# Mutating a helical minibinder against a Bacteroidota MmcQ/YjbR protein

The target is an MmcQ/YjbR family DNA-binding protein from Bacteroidota, or possibly one domain of it: MEEQYFNEIRKRFCSNATEIEEGKMMSFEAIKYKRKVFAFFTGNKKMVFKLGKEFNPDTQDFDINVFNPYVKRAPFNGWFEVPYSAKEYWPTLTEKSLSLLKSEM

The starting minibinder has 92 residues: NEIIDEIENAAEMFIDIVKDGEDPEESMKSLELMLKKLKAMIEEARKKLDEEELEELRSVIENFLNKVKQIREKKPDFFSEEMIEILKSLLQ

Here is the predicted structure of the unmutated complex.
Amino acid sequence: MEEQYFNEIRKRFCSNATEIEEGKMMSFEAIKYKRKVFAFFTGNKKMVFKLGKEFNPDTQDFDINVFNPYVKRAPFNGWFEVPYSAKEYWPTLTEKSLSLLKSEM
Amino acid sequence: NEIIDEIENAAEMFIDIVKDGEDPEESMKSLELMLKKLKAMIEEARKKLDEEELEELRSVIENFLNKVKQIREKKPDFFSEEMIEILKSLLQ
């Protein structure tokens, strides 16, 4: 269910633009824009998004935390993880991370 | 090239984490593990890539090491001696 929903989101974004492609981030299935990963799906049944270091997860009313692949409590580094229990935010956060990446290019 | 793209994206995540990190004690273990993974990915890539692709990989690694050098000048306490040895080995 978790991976299937990620796959549905990835297919939707890839079908809407030729610059958006499937990819990999450290062996995790990912979404790329012009070769750069902006979102991916972990083995812990969560999606991870690049939202930038100014994004504050503590002001959100859903479960979102800083992502670090090796440490559970890491300082803000611009990458954030969202569990499947908050999956209603996955599509919006995918769009937000894509928009950020486009603005930086 | 998907193999090179994956390496470049992993390297950029390492840069993001170390550049914006504030506490070396909390970060150092994860950064060391990320570098070990990155090294393993590079070693696997060398087994699969042709000569032209290996030149592209070398360029990606050199760009990464240059960015790391700039960060090390500002944040030397984020880099263990093991991490430094891993970094020196990446262009082999």

The site combines strands and loops. Binder helix 1 brings acidic side chains up to target K32, R35, K50 and K53. Between them, binder N9 hydrogen-bonds to the target backbone, and binder M13 rests against target M25, F40, F67 and W79. Helix 2 covers the target loops around M26 and Y70.

All structures and outcomes here are computed, and none has been checked by experiment. Each step is compared with the parent sequence, meaning the best design up to that point.

## Step 1: D5E/E22I/E26L

D5E/E22I/E26L ranks worse than the parent sequence. In helix 1, E5 keeps the salt bridges to target K32 and R35. The binder's loop residue I22 now packs against target P75, while L26 in helix 2 stays peripheral. Elsewhere, binder M41 gains contact with target M26, but binder E2 loses its salt bridge to target K32. This step cannot separate the mutations' effects.

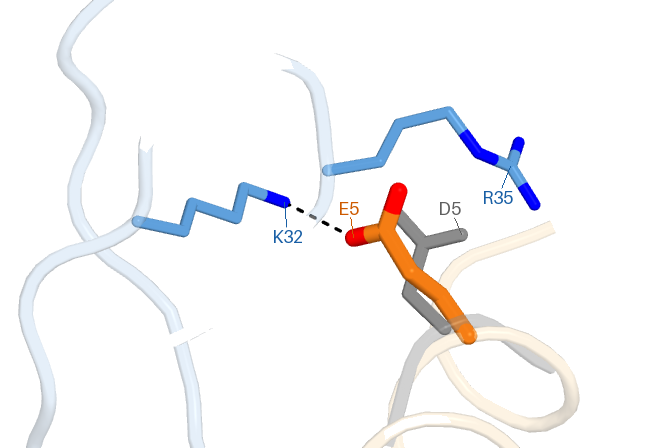
D5E beside target K32 and R35, with the old side chain in gray, the new one in orange and target residues in blue. These views use one predicted model apiece and draw its polar contacts as dashes; the text follows the consensus of the predictions, so the two can differ.

## Step 2: E6S/N9R/E22L

E6S/N9R/E22L is expected to be a far weaker binder, and it has no reliable docked position. In the parent, binder E6 hydrogen-bonds to the backbone of target S27, and N9 to that of target R35 and V37. Serine may be too short and arginine too long to reproduce those bonds. Binder E22 only grazed target P75.

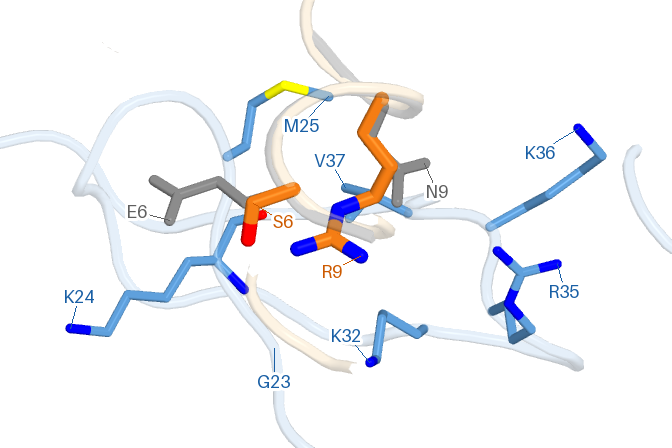
N9R and E6S laid onto the earlier pose, near target K24, M25, R35 and V37.

## Step 3: N66K

N66K leaves predicted affinity about the same. The position is in helix 3, and neither side chain makes lasting contact with the target, so the added charge probably has little to act on.

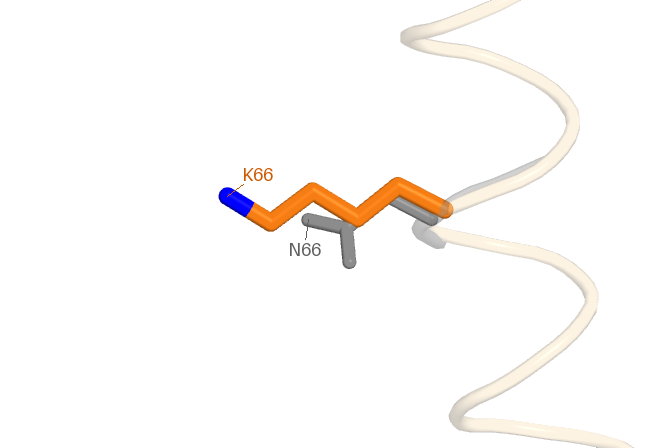
N66K, with no target residue close enough to draw.

## Step 4: D5E

D5E alone is predicted to diminish binding. Both acids form salt bridges with target K32 and R35, so the contacts do not explain the loss. The longer, more flexible glutamate may simply fit less neatly. This mutation could also account for the result of step 1.

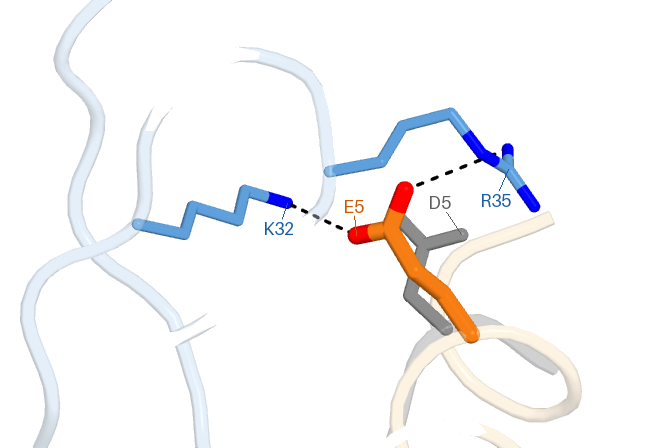
D5E with target K32 and R35.

## Step 5: E6Q/M13E/M34W

For E6Q/M13E/M34W, the predicted effect is strongly negative, with no dependable placement on the target. M13E puts a charge where methionine met the target's hydrophobic M25, F40, F67 and W79, which is plausibly costly. However, E6Q also removes an acid beside target K24, and M34W adds bulk where helix 2 meets target M26, P69 and Y70. Any of them could contribute.

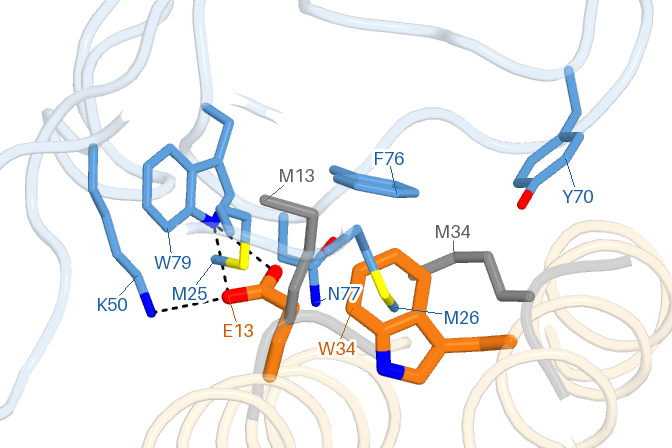
M13E and M34W among target M25, M26, Y70, F76 and W79.

## Step 6: E6D/I17Q/M34A

E6D/I17Q/M34A ranks level with the parent, which stays. Binder D6 hydrogen-bonds to the backbone of target M26 as well as S27. Binder Q17 bonds to the backbone of target N77, where isoleucine only packed, and leans on target F76. Binder A34 gives up most of the methionine's contact.

The pose shifts too: binder M13 trades target F67 for M26 and F76, and binder E2 loses its salt bridge. Gains and losses may be cancelling out.

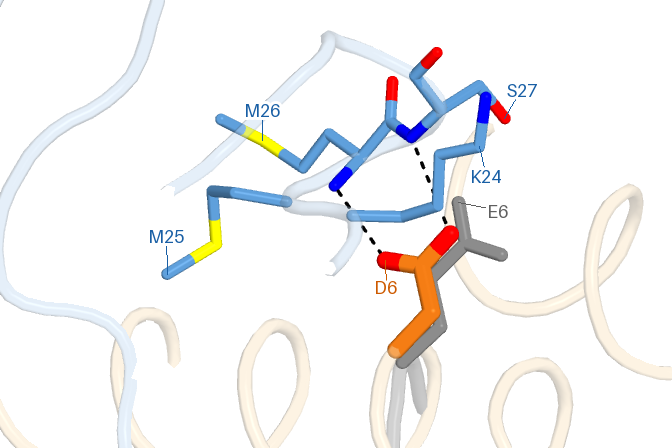
E6D next to target K24, M25, M26 and S27.

## Step 7: D16E

D16E is predicted to boost binding and becomes the parent sequence. This helix 1 residue makes a salt bridge with target K50 and a hydrogen bond with target W79 both before and after, so no new contact explains the gain. The extra methylene may let it reach them more comfortably. The same swap was unfavorable at position 5, so the preferred length of an acid seems to depend on its location.

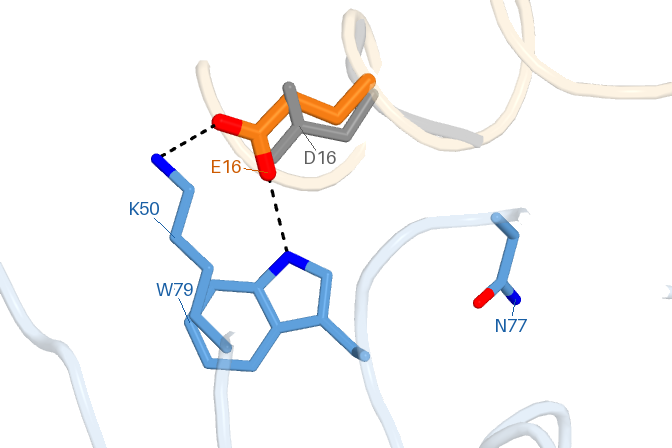
D16E with target K50, N77 and W79.

## Step 8: E6M/N9L/K29G

Predicted affinity is much lower for E6M/N9L/K29G, and no trustworthy complex emerges. The methionine and leucine side chains cannot make the bonds that binder E6 and N9 made to the target backbone. Binder K29 had no regular target contact, though glycine could destabilize helix 2.

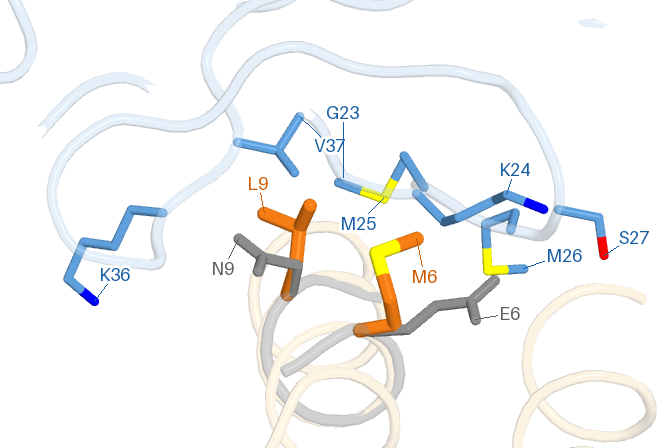
N9L and E6M laid onto the earlier pose, near target K24, M25, S27 and V37.

## Step 9: E6K/S30F/M34Y

E6K/S30F/M34Y ranks far worse and fails to dock convincingly. E6K puts a positive charge beside target K24. In helix 2, aromatic rings replace the serine that lay against target Y70 and the methionine that lay against target M26. Repulsion and crowding are both reasonable guesses.

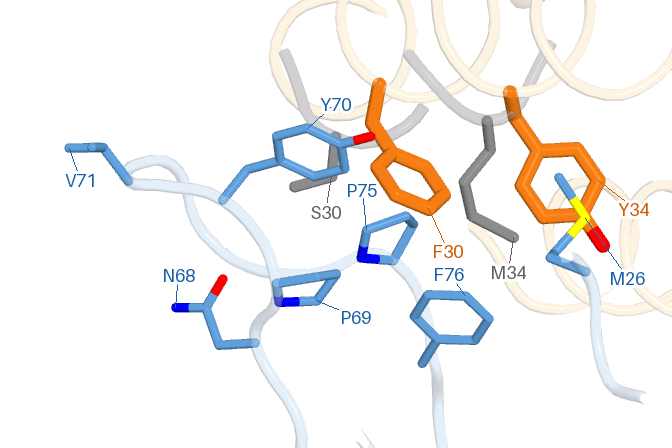
S30F and M34Y facing target M26, Y70, P75 and F76.

## Step 10: E12R/E22A/E26I

E12R/E22A/E26I is expected to be a weaker binder. In helix 1, R12 still touches target K36, but like charges now meet where there was a salt bridge. Binder A22 stays clear of the target, and binder I26 picks up contact with target A74. The charge reversal is the likeliest cause, although it is not tested alone.

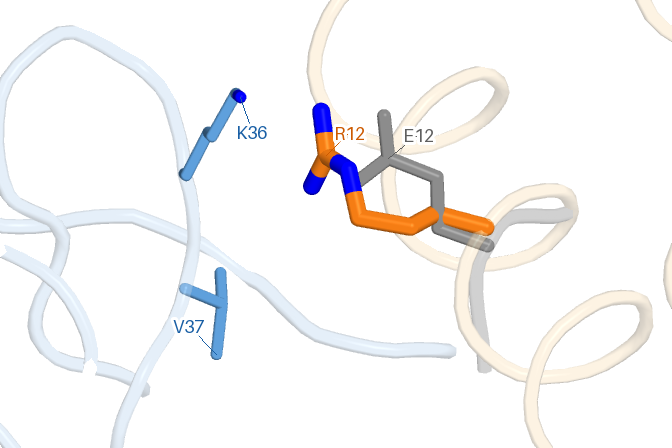
E12R beside target K36 and V37.

## Step 11: N9W

N9W is predicted to diminish binding sharply, leaving no credible binding mode. The binder's asparagine fits against target M25, K36 and V37 while bonding to the backbone of R35 and V37. A bulky indole probably cannot match that fit or those bonds. This single mutation shows that position 9 is sensitive, consistent with the arginine and leucine variants.

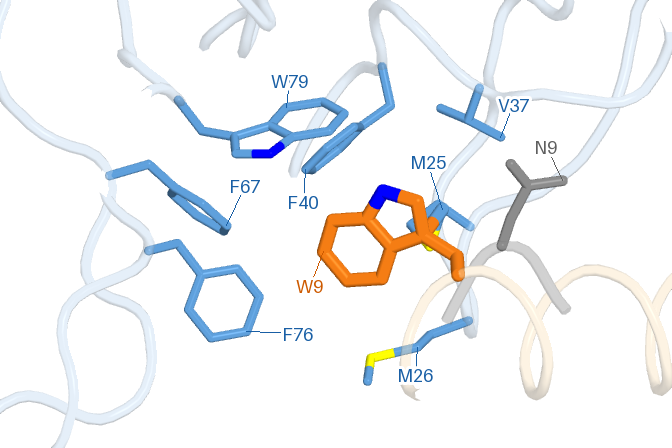
N9W among target M25, V37, F40 and W79.

## Step 12: D5R

With D5R, predicted affinity is far lower and the binder's placement becomes uncertain. A long, positive side chain replaces the acid that paired with target K32 and R35, presumably turning attraction into repulsion. Together with D5E, this suggests that both charge and length matter here.

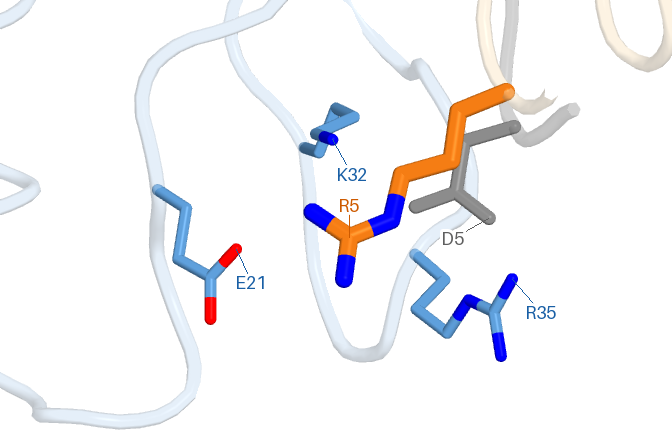
D5R with target E21, K32 and R35.

## Step 13: E6M/E22Y/S27D

The predicted effect of E6M/E22Y/S27D is large and negative. Binder M6 still lies against target K24 but loses the backbone hydrogen bond to target S27, and binder K37 loses its bond to that residue too. Binder Y22 just brushes target P75, while D27 in helix 2 contacts target V71. The lost bonds may explain the drop, but no mutation is isolated.

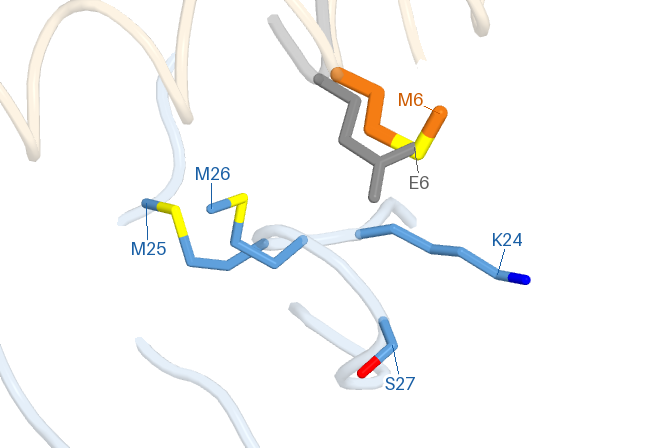
E6M near target K24, M25, M26 and S27.

## Step 14: E26A/D50N/K69E

E26A/D50N/K69E makes no appreciable difference to predicted binding, so the parent stays. Binder E26 only skimmed target V71, and binder positions 50 (a loop) and 69 (helix 3) lack sustained contact before and after. Charge seems to matter little at these outlying positions.

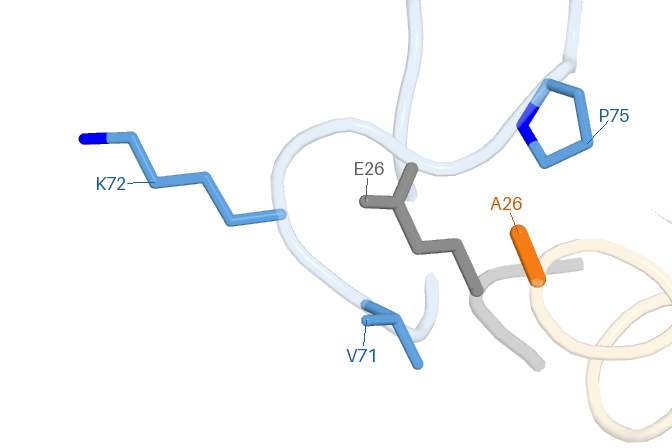
E26A with target V71, K72 and P75.

## Step 15: E2K/E12A/M13I

E2K/E12A/M13I ranks much worse, without a well-defined pose. The mutations remove the acids that paired with target K32 and K36, and put a branched residue where methionine reached target M25, F40 and W79. Isoleucine is hydrophobic but may lack the reach. Its effect cannot be told apart from that of the charge changes.

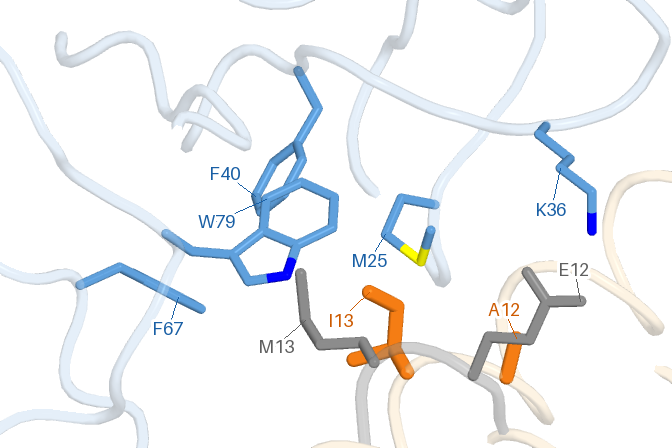
M13I and E12A near target M25, K36, F40 and W79.

## Step 16: I17A/D20G/M41I

I17A/D20G/M41I is expected to be a stronger binder and is carried forward. In the current parent, binder I17 has no consistent contact, whereas the smaller A17 nestles against target P75 and F76. Binder G20 gives up contact with target K53, and I41 in helix 2 packs on target M26, which methionine hardly reached.

Binder S30 also gains contact with target P75 and F76, although E16 loses its hydrogen bond to target W79. Less bulk on helix 1 may let the target loop sit closer, but the credit belongs to the set.

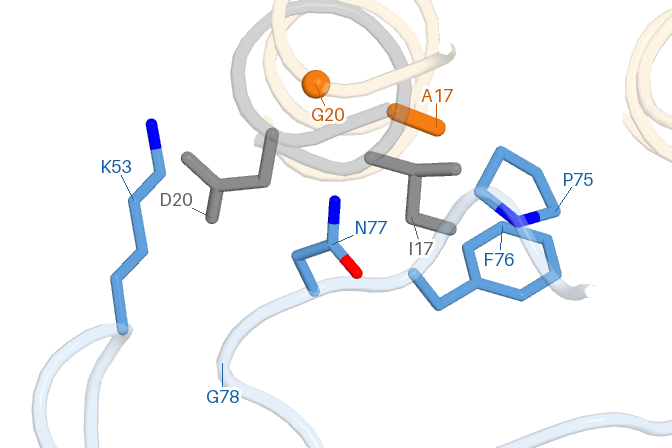
D20G and I17A beside target K53, P75, F76 and N77.

## Step 17: E2D/G20D/S27D

Predicted affinity is higher for E2D/G20D/S27D, which becomes the parent sequence. Binder D2 forms a salt bridge with target K32, which E2 only grazed in the parent, despite lying near the target's acidic E21. Restoring binder D20 gives a salt bridge with target K53 and packing on N77. Binder D27 keeps the serine's contact with target P75 and pairs with R73.

Charge complementarity is a plausible explanation, though the individual shares are unknown. S27D also appeared in the much poorer variant of step 13, so its companions or the surrounding pose evidently matter.

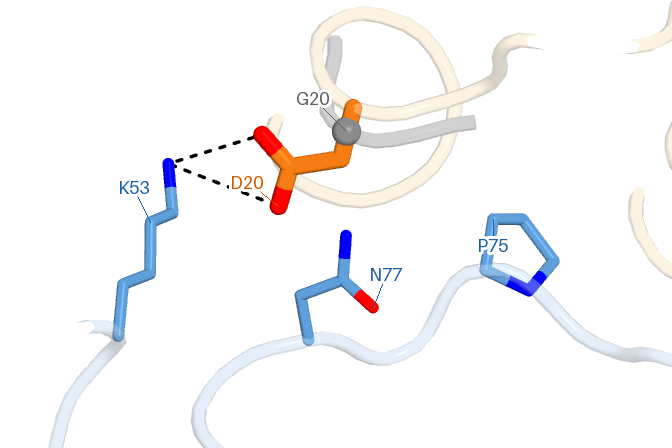
G20D with target K53, P75 and N77.

## The resulting design

The best design overall is the one from step 17: NDIIDEIENAAEMFIEAVKDGEDPEEDMKSLELMLKKLKAIIEEARKKLDEEELEELRSVIENFLNKVKQIREKKPDFFSEEMIEILKSLLQ

It differs from the start by E2D/D16E/I17A/S27D/M41I, ranks far better, and has a confidently predicted interface.

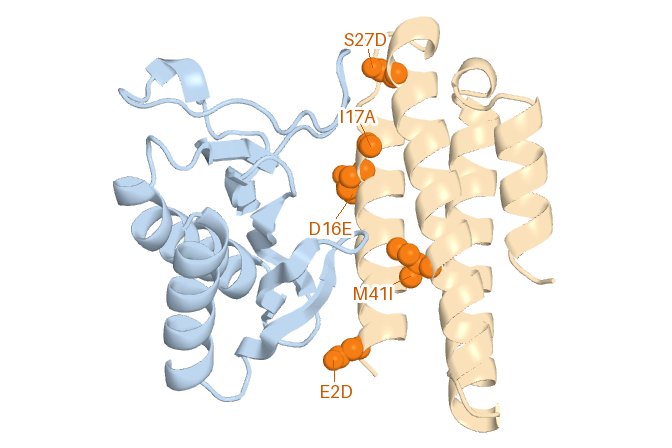
The final complex, with the target in pale blue, the binder in pale orange and side chains that differ from the start as orange spheres.

## What this target wants from a binder

The predictions favor acids facing the target's basic residues: binder D2 at K32, D5 at K32 and R35, E8 at R35, E12 at K36, D20 at K53 and D27 at R73. Single mutations support aspartate at position 5 and glutamate at 16, although E16 is not among the final model's contacts.

They also favor keeping the binder's hydrogen bonds to the target backbone, through N9 and an acid at position 6. Every other residue type tried at 6 fared badly, though always alongside other mutations.

For packing, the favored arrangement has binder M13 against target M25, F40, F67, F76 and W79, with a small A17 against P75 and F76. On helix 2, binder S30 and L33 meet target Y70, while M34, K37 and I41 cover target M26.

The clearest things to avoid are arginine at binder position 5 and tryptophan at 9. Combined mutations also argue against positive charge at 2, 6 or 12, replacing M13, and aromatics at 30 or 34. The changes tried away from the interface, at 50, 66 and 69, bring no predicted benefit.